How can a small protein hold a surface where greasy aromatic rings lie among charged side chains? The rings favour nonpolar cover, while the charges need water or a polar partner. This site, on a GyrI-like small molecule binding domain-containing protein from Bacillales, poses that problem.

Target sequence: MEPMVEPVIKTERKAFTLFGCSKTHDPGKPYSETIFELFDQVWHEVRSKELAHRGINHVVYEQGNMVFAGIELVTPPEENSVLKKKDVVLEKYAYGKHIGPYSELDATYRRIDALLQAAGEHKELPLIEVYGHWNEDESKLETEIYHNLIG

The starting binder, a helical minibinder of 82 residues: MSLREKAKRALERLLARAERLASESPAHREVYELMKEALEEMSEEALRRFVRRYLKYINEVSEEVRYISFMFFMAYKAYLSE

The predicted pose of the binder on its target:
């Protein structure tokens, strides 16, 4: 299996409409703690309210150490839901697909950084990670990265 | 194999990984025991208890145990999915 996908710079508009939870990340802690807490909240609500969803976990990193975790829903939740709507629109961004264990995601980020340096482009938030469907074989896990770029 | 069966197998493999690390510290042993308890009761309630209790140790365990615990959560969610 040859899962390596070269990252690219895209200028076609990409939009996400997500429902989930957010919090300010404490920079003294690992991001995994923040993401873990958020997805626990999200999936508890999804199951308890039997919300129709597409099953794909998204993480959005924003300025001010804000982290959002969410999913696409078929129908918006009731107004009193703990899940809040997050709309993200990217006009120019780096796109990369990581195939393999989440622990090796840094390699894909380094490849994105090398592309951007060679192209003279500069990163800015937001950054979106899209975790594909769960697979017991870590070598087959797919994670898509959308990193906003300065115009 | 079904998604549920694959997820259960993955959970058992992750438990075995945690077991091998349990002797490295009391925190690693506690996390291993929490995973073991969660596997004895395959339910959303068990997963929530695991998360709540595990978070008490998250800053005391190694990066490897943090990764194993996150993968455990993801596989458990896959097991519980419809």
């Amino acid at each position: 299996m040859e899962p390596m996908v070269e990252p690219v710079i895209k200028t076609e508009r990409k939009a996400f409409t997500l429902f989930g939870c957010s919090k300010t990340h404490d920079p003294g802690k690992p991001y995994s703690e923040t993401i873990f807490e958020l997805f626990d909240q999200v999936w508890h609500e999804v199951r308890s309210k039997e919300l129709a969803h597409r099953g794909i976990n998204h993480v959005v990193y924003e300025q001010g150490n804000m982290v959002f975790a969410g999913i696409e829903l078929v129908t918006p939740p009731e107004e009193n839901s703990v899940l809040k709507k997050k709309d993200v629109v990217l006009e120019k961004y780096a796109y990369g697909k990581h195939i393999g264990p989440y622990s090796e995601l840094d390699a894909t980020y380094r490849r994105i950084d090398a592309l951007l340096q060679a192209a003279g482009e500069h990163k800015e938030l937001p950054l979106i990670e899209v975790y594909g469907h769960w697979n017991e074989d870590e070598s087959k896990l797919e994670t898509e990265i959308y990193h906003n770029l300065i115009g | 194999m079904s998604l549920r069966e694959k997820a259960k197998r993955a959970l058992e493999r992750l438990l075995a990984r945690a077991e091998r690390l349990a002797s490295e510290s009391p925190a690693h042993r506690e996390v291993y025991e929490l995973m073991k308890e969660a596997l004895e009761e395959m339910s959303e309630e068990a997963l929530r208890r695991f998360v709540r209790r595990y978070l008490k140790y998250i800053n005391e365990v190694s990066e490897e145990v943090r990764y194993i615990s996150f993968m455990f959560f993801m596989a458990y969610k896959a097991y519980l999915s419809e």

All structures and outcomes here are computed, so experiments might show different effects on binding. Each trial is compared with the baseline, the leading design at that point.

## Trial 1

Q: Would R17Q/M74L be a predicted gain or loss for binding?

A: A loss. In binder helix 1, R17 forms a salt bridge with target E138, which neutral glutamine cannot reproduce. In helix 4, M74 only grazes target N57, Y102 and W134. The variant cannot be placed reliably, and either substitution could be responsible.

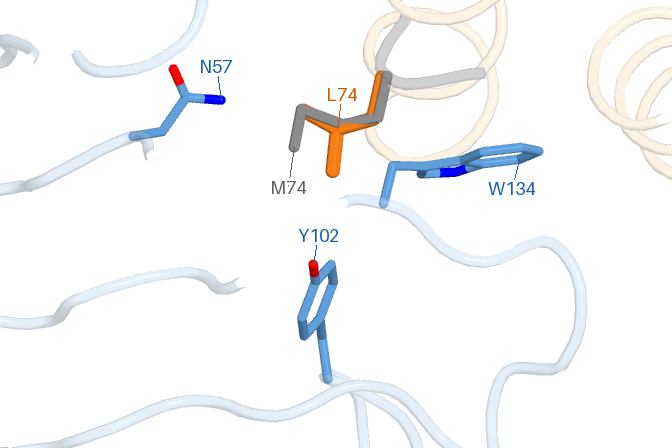
M74L near target N57, Y102 and W134, with the old side chain gray, the new one orange and target residues blue. Dashes in these pictures mark polar contacts in a single prediction; the discussion ignores those that don't recur across predictions.

## Trial 2

Q: Is A78V modelled as harmful or helpful to the complex?

A: Helpful. Both side chains, on binder helix 4, rest against target W134, and valine probably covers more of the ring. Binder L80 also gains contact with target R47, although the binder's E44 and M71 lose packing against target R47 and E138, respectively. A78V joins the baseline.

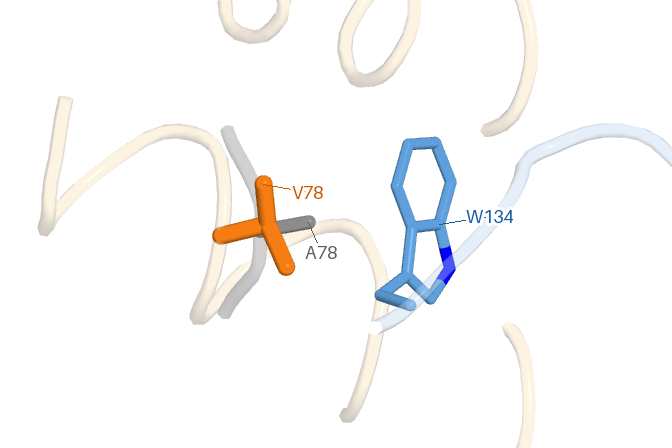
A78V beside target W134.

## Trial 3

Q: Would R66W/L80R make predicted binding worse or better?

A: Much worse. Binder R66, in helix 4, only brushes target P30 and S32, while binder L80 lies against target R47 and hydrogen-bonds to it through the backbone. No dependable pose emerges. An arginine at 80 may repel target R47, though the bulky tryptophan could also be at fault.

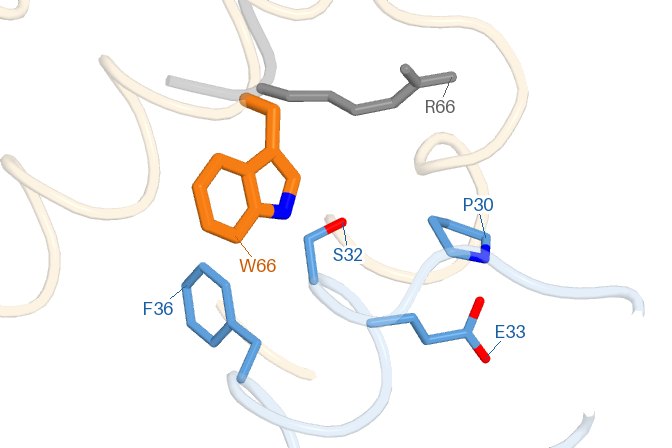
R66W with target P30, S32, E33 and F36.

## Trial 4

Q: Would you expect A7M to loosen the binder's hold?

A: Yes, the predicted hold loosens greatly. Binder A7, in helix 1, sits against target W134, and with methionine the binding arrangement becomes uncertain. Methionine usually suits aromatic neighbours, so the likely difficulty is lack of room.

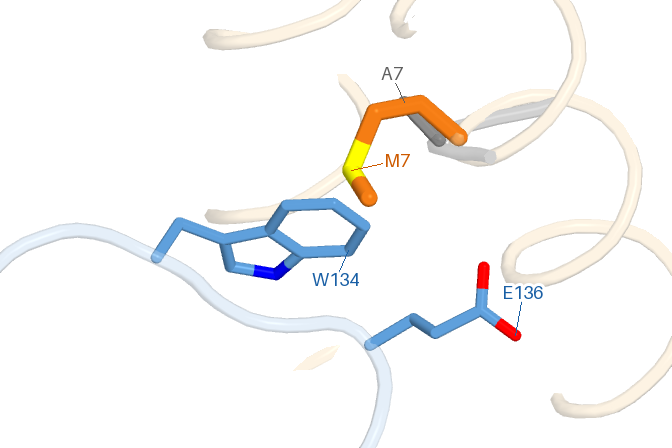
A7M, laid onto the earlier design's pose, near target W134 and E136.

## Trial 5

Q: Is the computed effect of A10D/N59S on affinity enhancing, neutral or detrimental?

A: Strongly detrimental. Binder A10 touches target W134, while N59, in helix 3, skims target K29, P30 and E33. The variant has no trustworthy pose. Aspartate plausibly suffers beside an aromatic ring and near acidic target E136, but this pair does not isolate it.

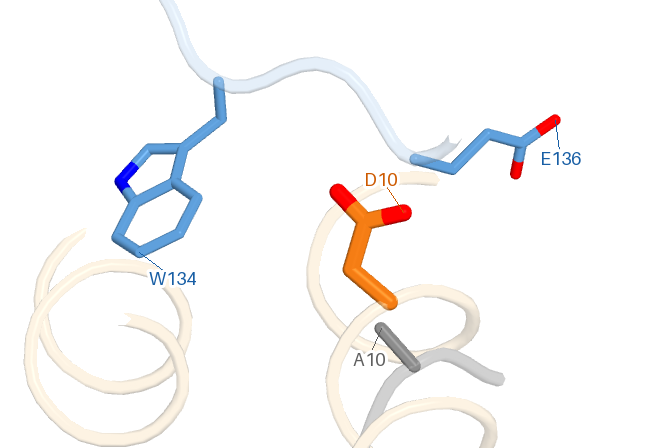
A10D near target W134 and E136.

## Trial 6

Q: What does L55D do to predicted complex formation?

A: It strongly disfavours it. Binder L55, in helix 3, leans on target E37, and the aspartate variant finds no convincing placement. Leucine can lie along the carbon stem of glutamate, whereas aspartate probably brings like charges together.

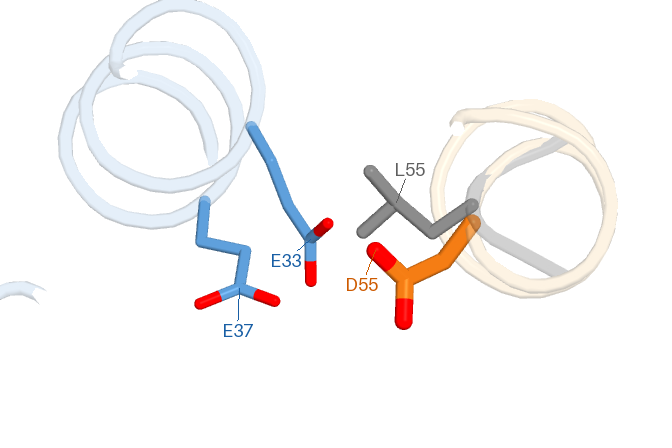
L55D, laid onto the earlier design's pose, near target E33 and E37.

## Trial 7

Q: Would A7K/I58V be a gain or a loss for modelled binding?

A: A large loss. Binder A7 meets target W134, and I58, in helix 3, meets target E33. The new contacts cannot be established. Lysine may crowd position 7 as methionine seems to, though shortening I58 could contribute.

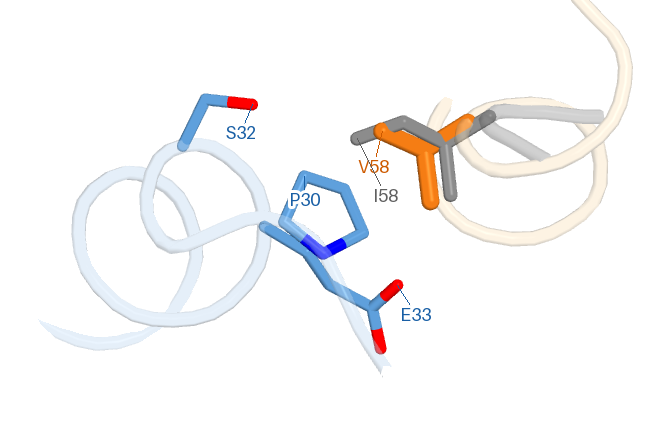
I58V near target P30, S32 and E33.

## Trial 8

Q: Is R9A/A75P predicted to harm or help the complex?

A: To harm it severely. Binder R9 pairs with target E136, and binder A75 adjoins target W134. Alanine cannot keep the salt bridge, and proline tends to disrupt a helix, here helix 4. Either could explain why no reliable pose results.

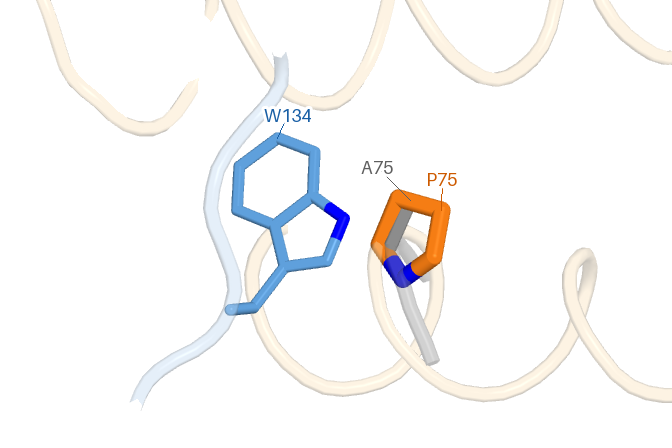
A75P beside target W134.

## Trial 9

Q: Would V51N make the design a worse or better binder in the prediction?

A: Worse. Binder V51, in helix 3, nestles against target F36 and D40. Asparagine hydrogen-bonds to D40 but leaves F36, and the binder's K6 and L80 lose touch with target W134 and R47, respectively. The new bond apparently cannot repay the lost nonpolar contact.

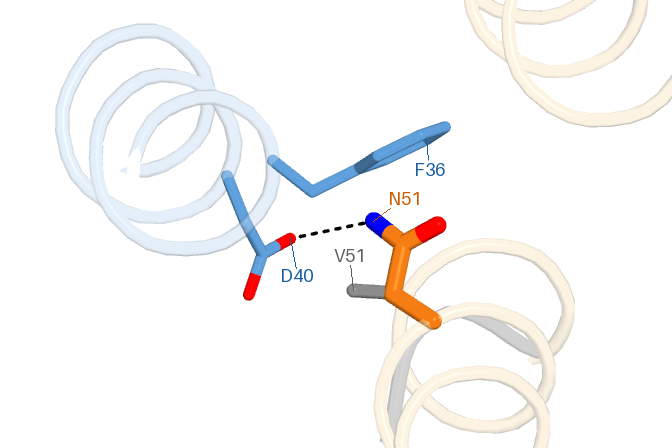
V51N with target F36 and D40.

## Trial 10

Q: Would you expect L3W/V51I to loosen the hold on the target?

A: Yes, the modelled hold is far looser. At binder position 3, tryptophan touches target W134 as leucine does. Isoleucine at 51 keeps target D40 but loses F36. Binder R48 and F73 stop packing against D40, while binder L55 and M71 reach target F36 and L141, respectively. The added bulk may shift the fit, but the blame cannot be divided.

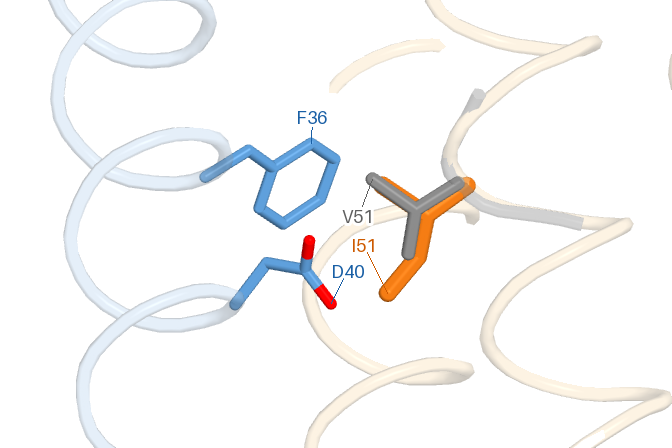
V51I with target F36 and D40.

## Trial 11

Q: Is A7V enhancing, neutral or detrimental for predicted affinity?

A: Detrimental. Valine still touches target W134, but binder K6 loses that ring and binder R9 loses its salt bridge to target E136. Every larger residue tried at 7 accompanies a setback, suggesting that alanine lets helix 1 approach closely.

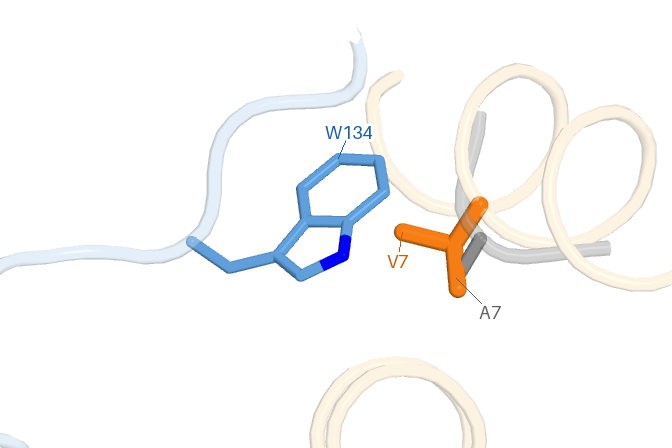
A7V beside target W134.

## Trial 12

Q: How does K6N/E44V affect computed complex formation?

A: It is strongly disfavoured. Binder K6 spans target W134 and E136, whereas asparagine reaches only E136, and the salt bridge from binder R9 disappears too. In helix 3, E44 hydrogen-bonds to target H44 and pairs with target R47, while valine makes no lasting contact. Both losses may matter.

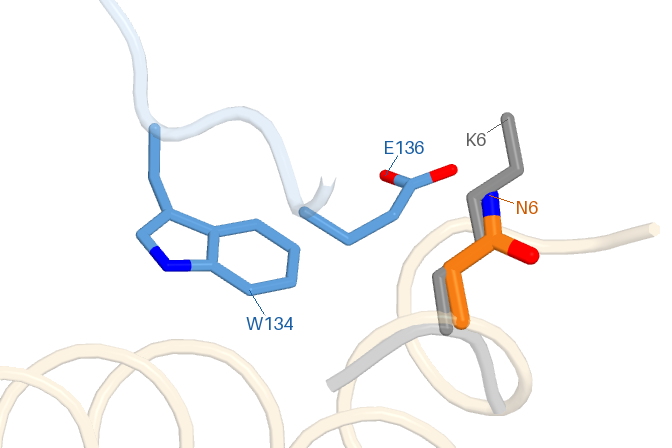
K6N near target W134 and E136.

## Trial 13

Q: Would A10S/L47S be a predicted gain or loss for binding?

A: A gain. Serine at binder position 10 keeps the contact with target W134, and unlike aspartate it is uncharged. Binder position 47, in helix 3, has no steady target contact before or after. The contacts do not explain the improvement, and both substitutions enter the baseline.

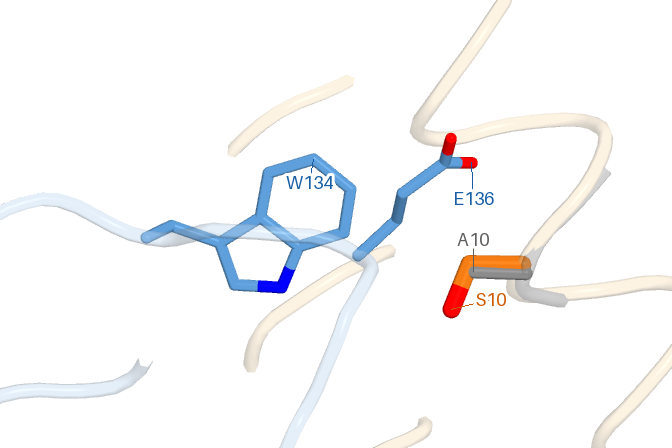
A10S near target W134 and E136.

## Trial 14

Q: Is Y67D/V78A harmful or helpful to the modelled complex?

A: Very harmful. Binder Y67, in helix 4, lies against target Y102, S103 and E138, hydrogen-bonding to the last. Aspartate retains only S103 and brings negative charge near E138. V78A still touches target W134 but reverses an earlier gain, so both probably contribute. A new salt bridge from binder R13 to target E136 does not compensate.

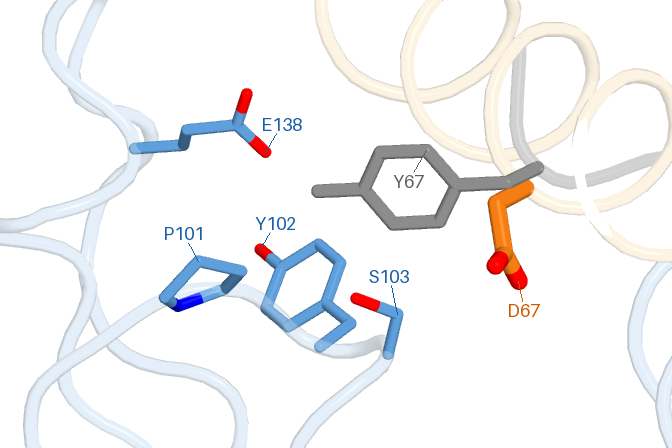
Y67D with target P101, Y102, S103 and E138.

## Trial 15

Q: Would V51L/M71S make computed binding worse or better?

A: Far worse. Leucine at binder position 51 keeps target F36 and D40, but serine at 71, in helix 4, gives up methionine's contact with target Y102. Binder F73 loses target F36 and F39, and binder K77 trades target W43 for a salt bridge to D40. Less aromatic cover is a likely cause, though neither substitution is tested alone.

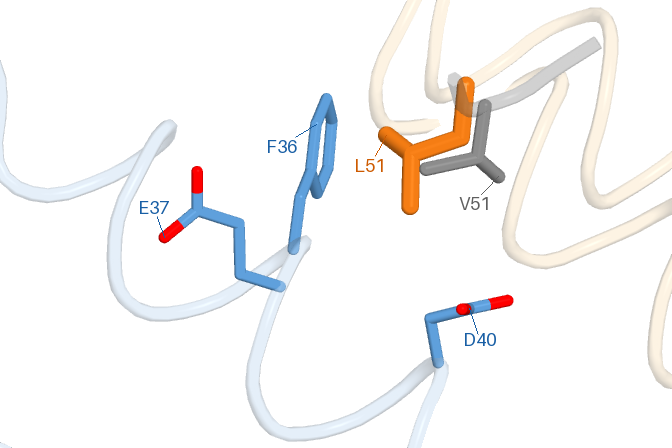
V51L with target F36, E37 and D40.

## Trial 16

Q: Would you expect N59S/K77L to loosen the binder's hold?

A: No, it is predicted to tighten it. Serine at binder position 59 remains peripheral, grazing target P30 and leaving E33. Leucine at 77, in helix 4, meets target W43 as lysine does, perhaps suiting the ring better without a charge. Binder E44 also regains packing against target R47. Credit cannot be split, and both substitutions are kept.

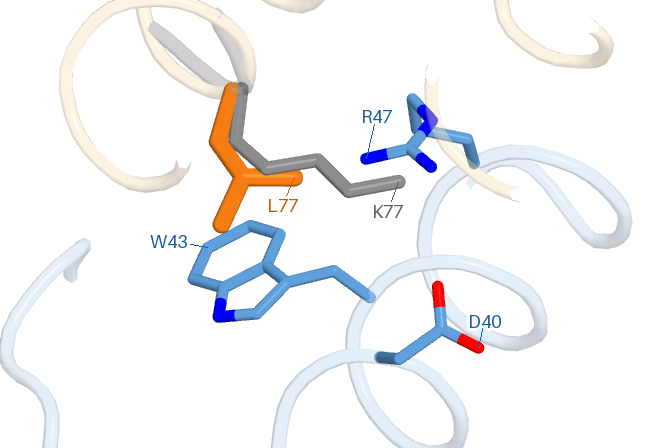
K77L with target D40, W43 and R47.

## What the target wants

The best design overall carries A10S/L47S/N59S/K77L/A78V and is predicted to bind far better than the start, with a confidently modelled interface.

Final sequence: MSLREKAKRSLERLLARAERLASESPAHREVYELMKEALEEMSEEASRRFVRRYLKYISEVSEEVRYISFMFFMAYLVYLSE

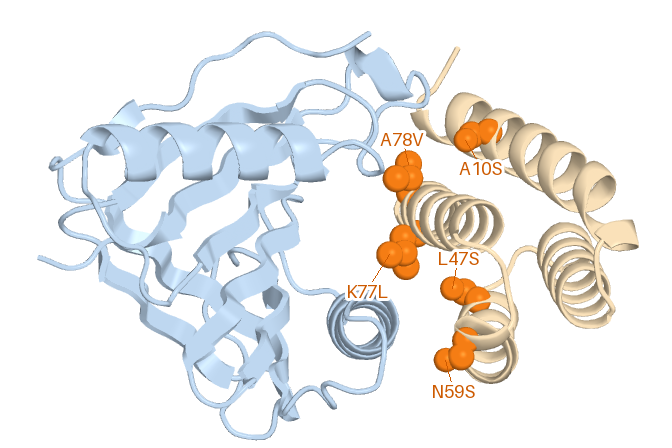
The final complex, with the target pale blue, the binder pale orange and side chains that differ from the start as orange spheres.

The predictions favour closely fitted cover for the target's aromatic rings. Around target W134, that means alanine at binder positions 7 and 75, a small uncharged residue at 10, valine at 78, and L3 and K6 alongside. Binder V51, Y54, L55, F70 and F73 cover target F36, while Y67, F70 and M71 meet target Y102 and L77 meets target W43. Of these, Y54 and F70 are never varied.

The favoured designs also match the surrounding charges: binder R9, R17 and R48 pair with target E136, E138 and D40, respectively, and binder E44 with target R47.

The predictions argue against enlarging binder position 7, making 51 polar or putting an acid at 55. With less certainty, because they come from paired substitutions, they also discourage acids at 10 and 67, larger residues at 51, a small polar residue at 71, proline at 75, arginine at 80 and the removal of salt bridges.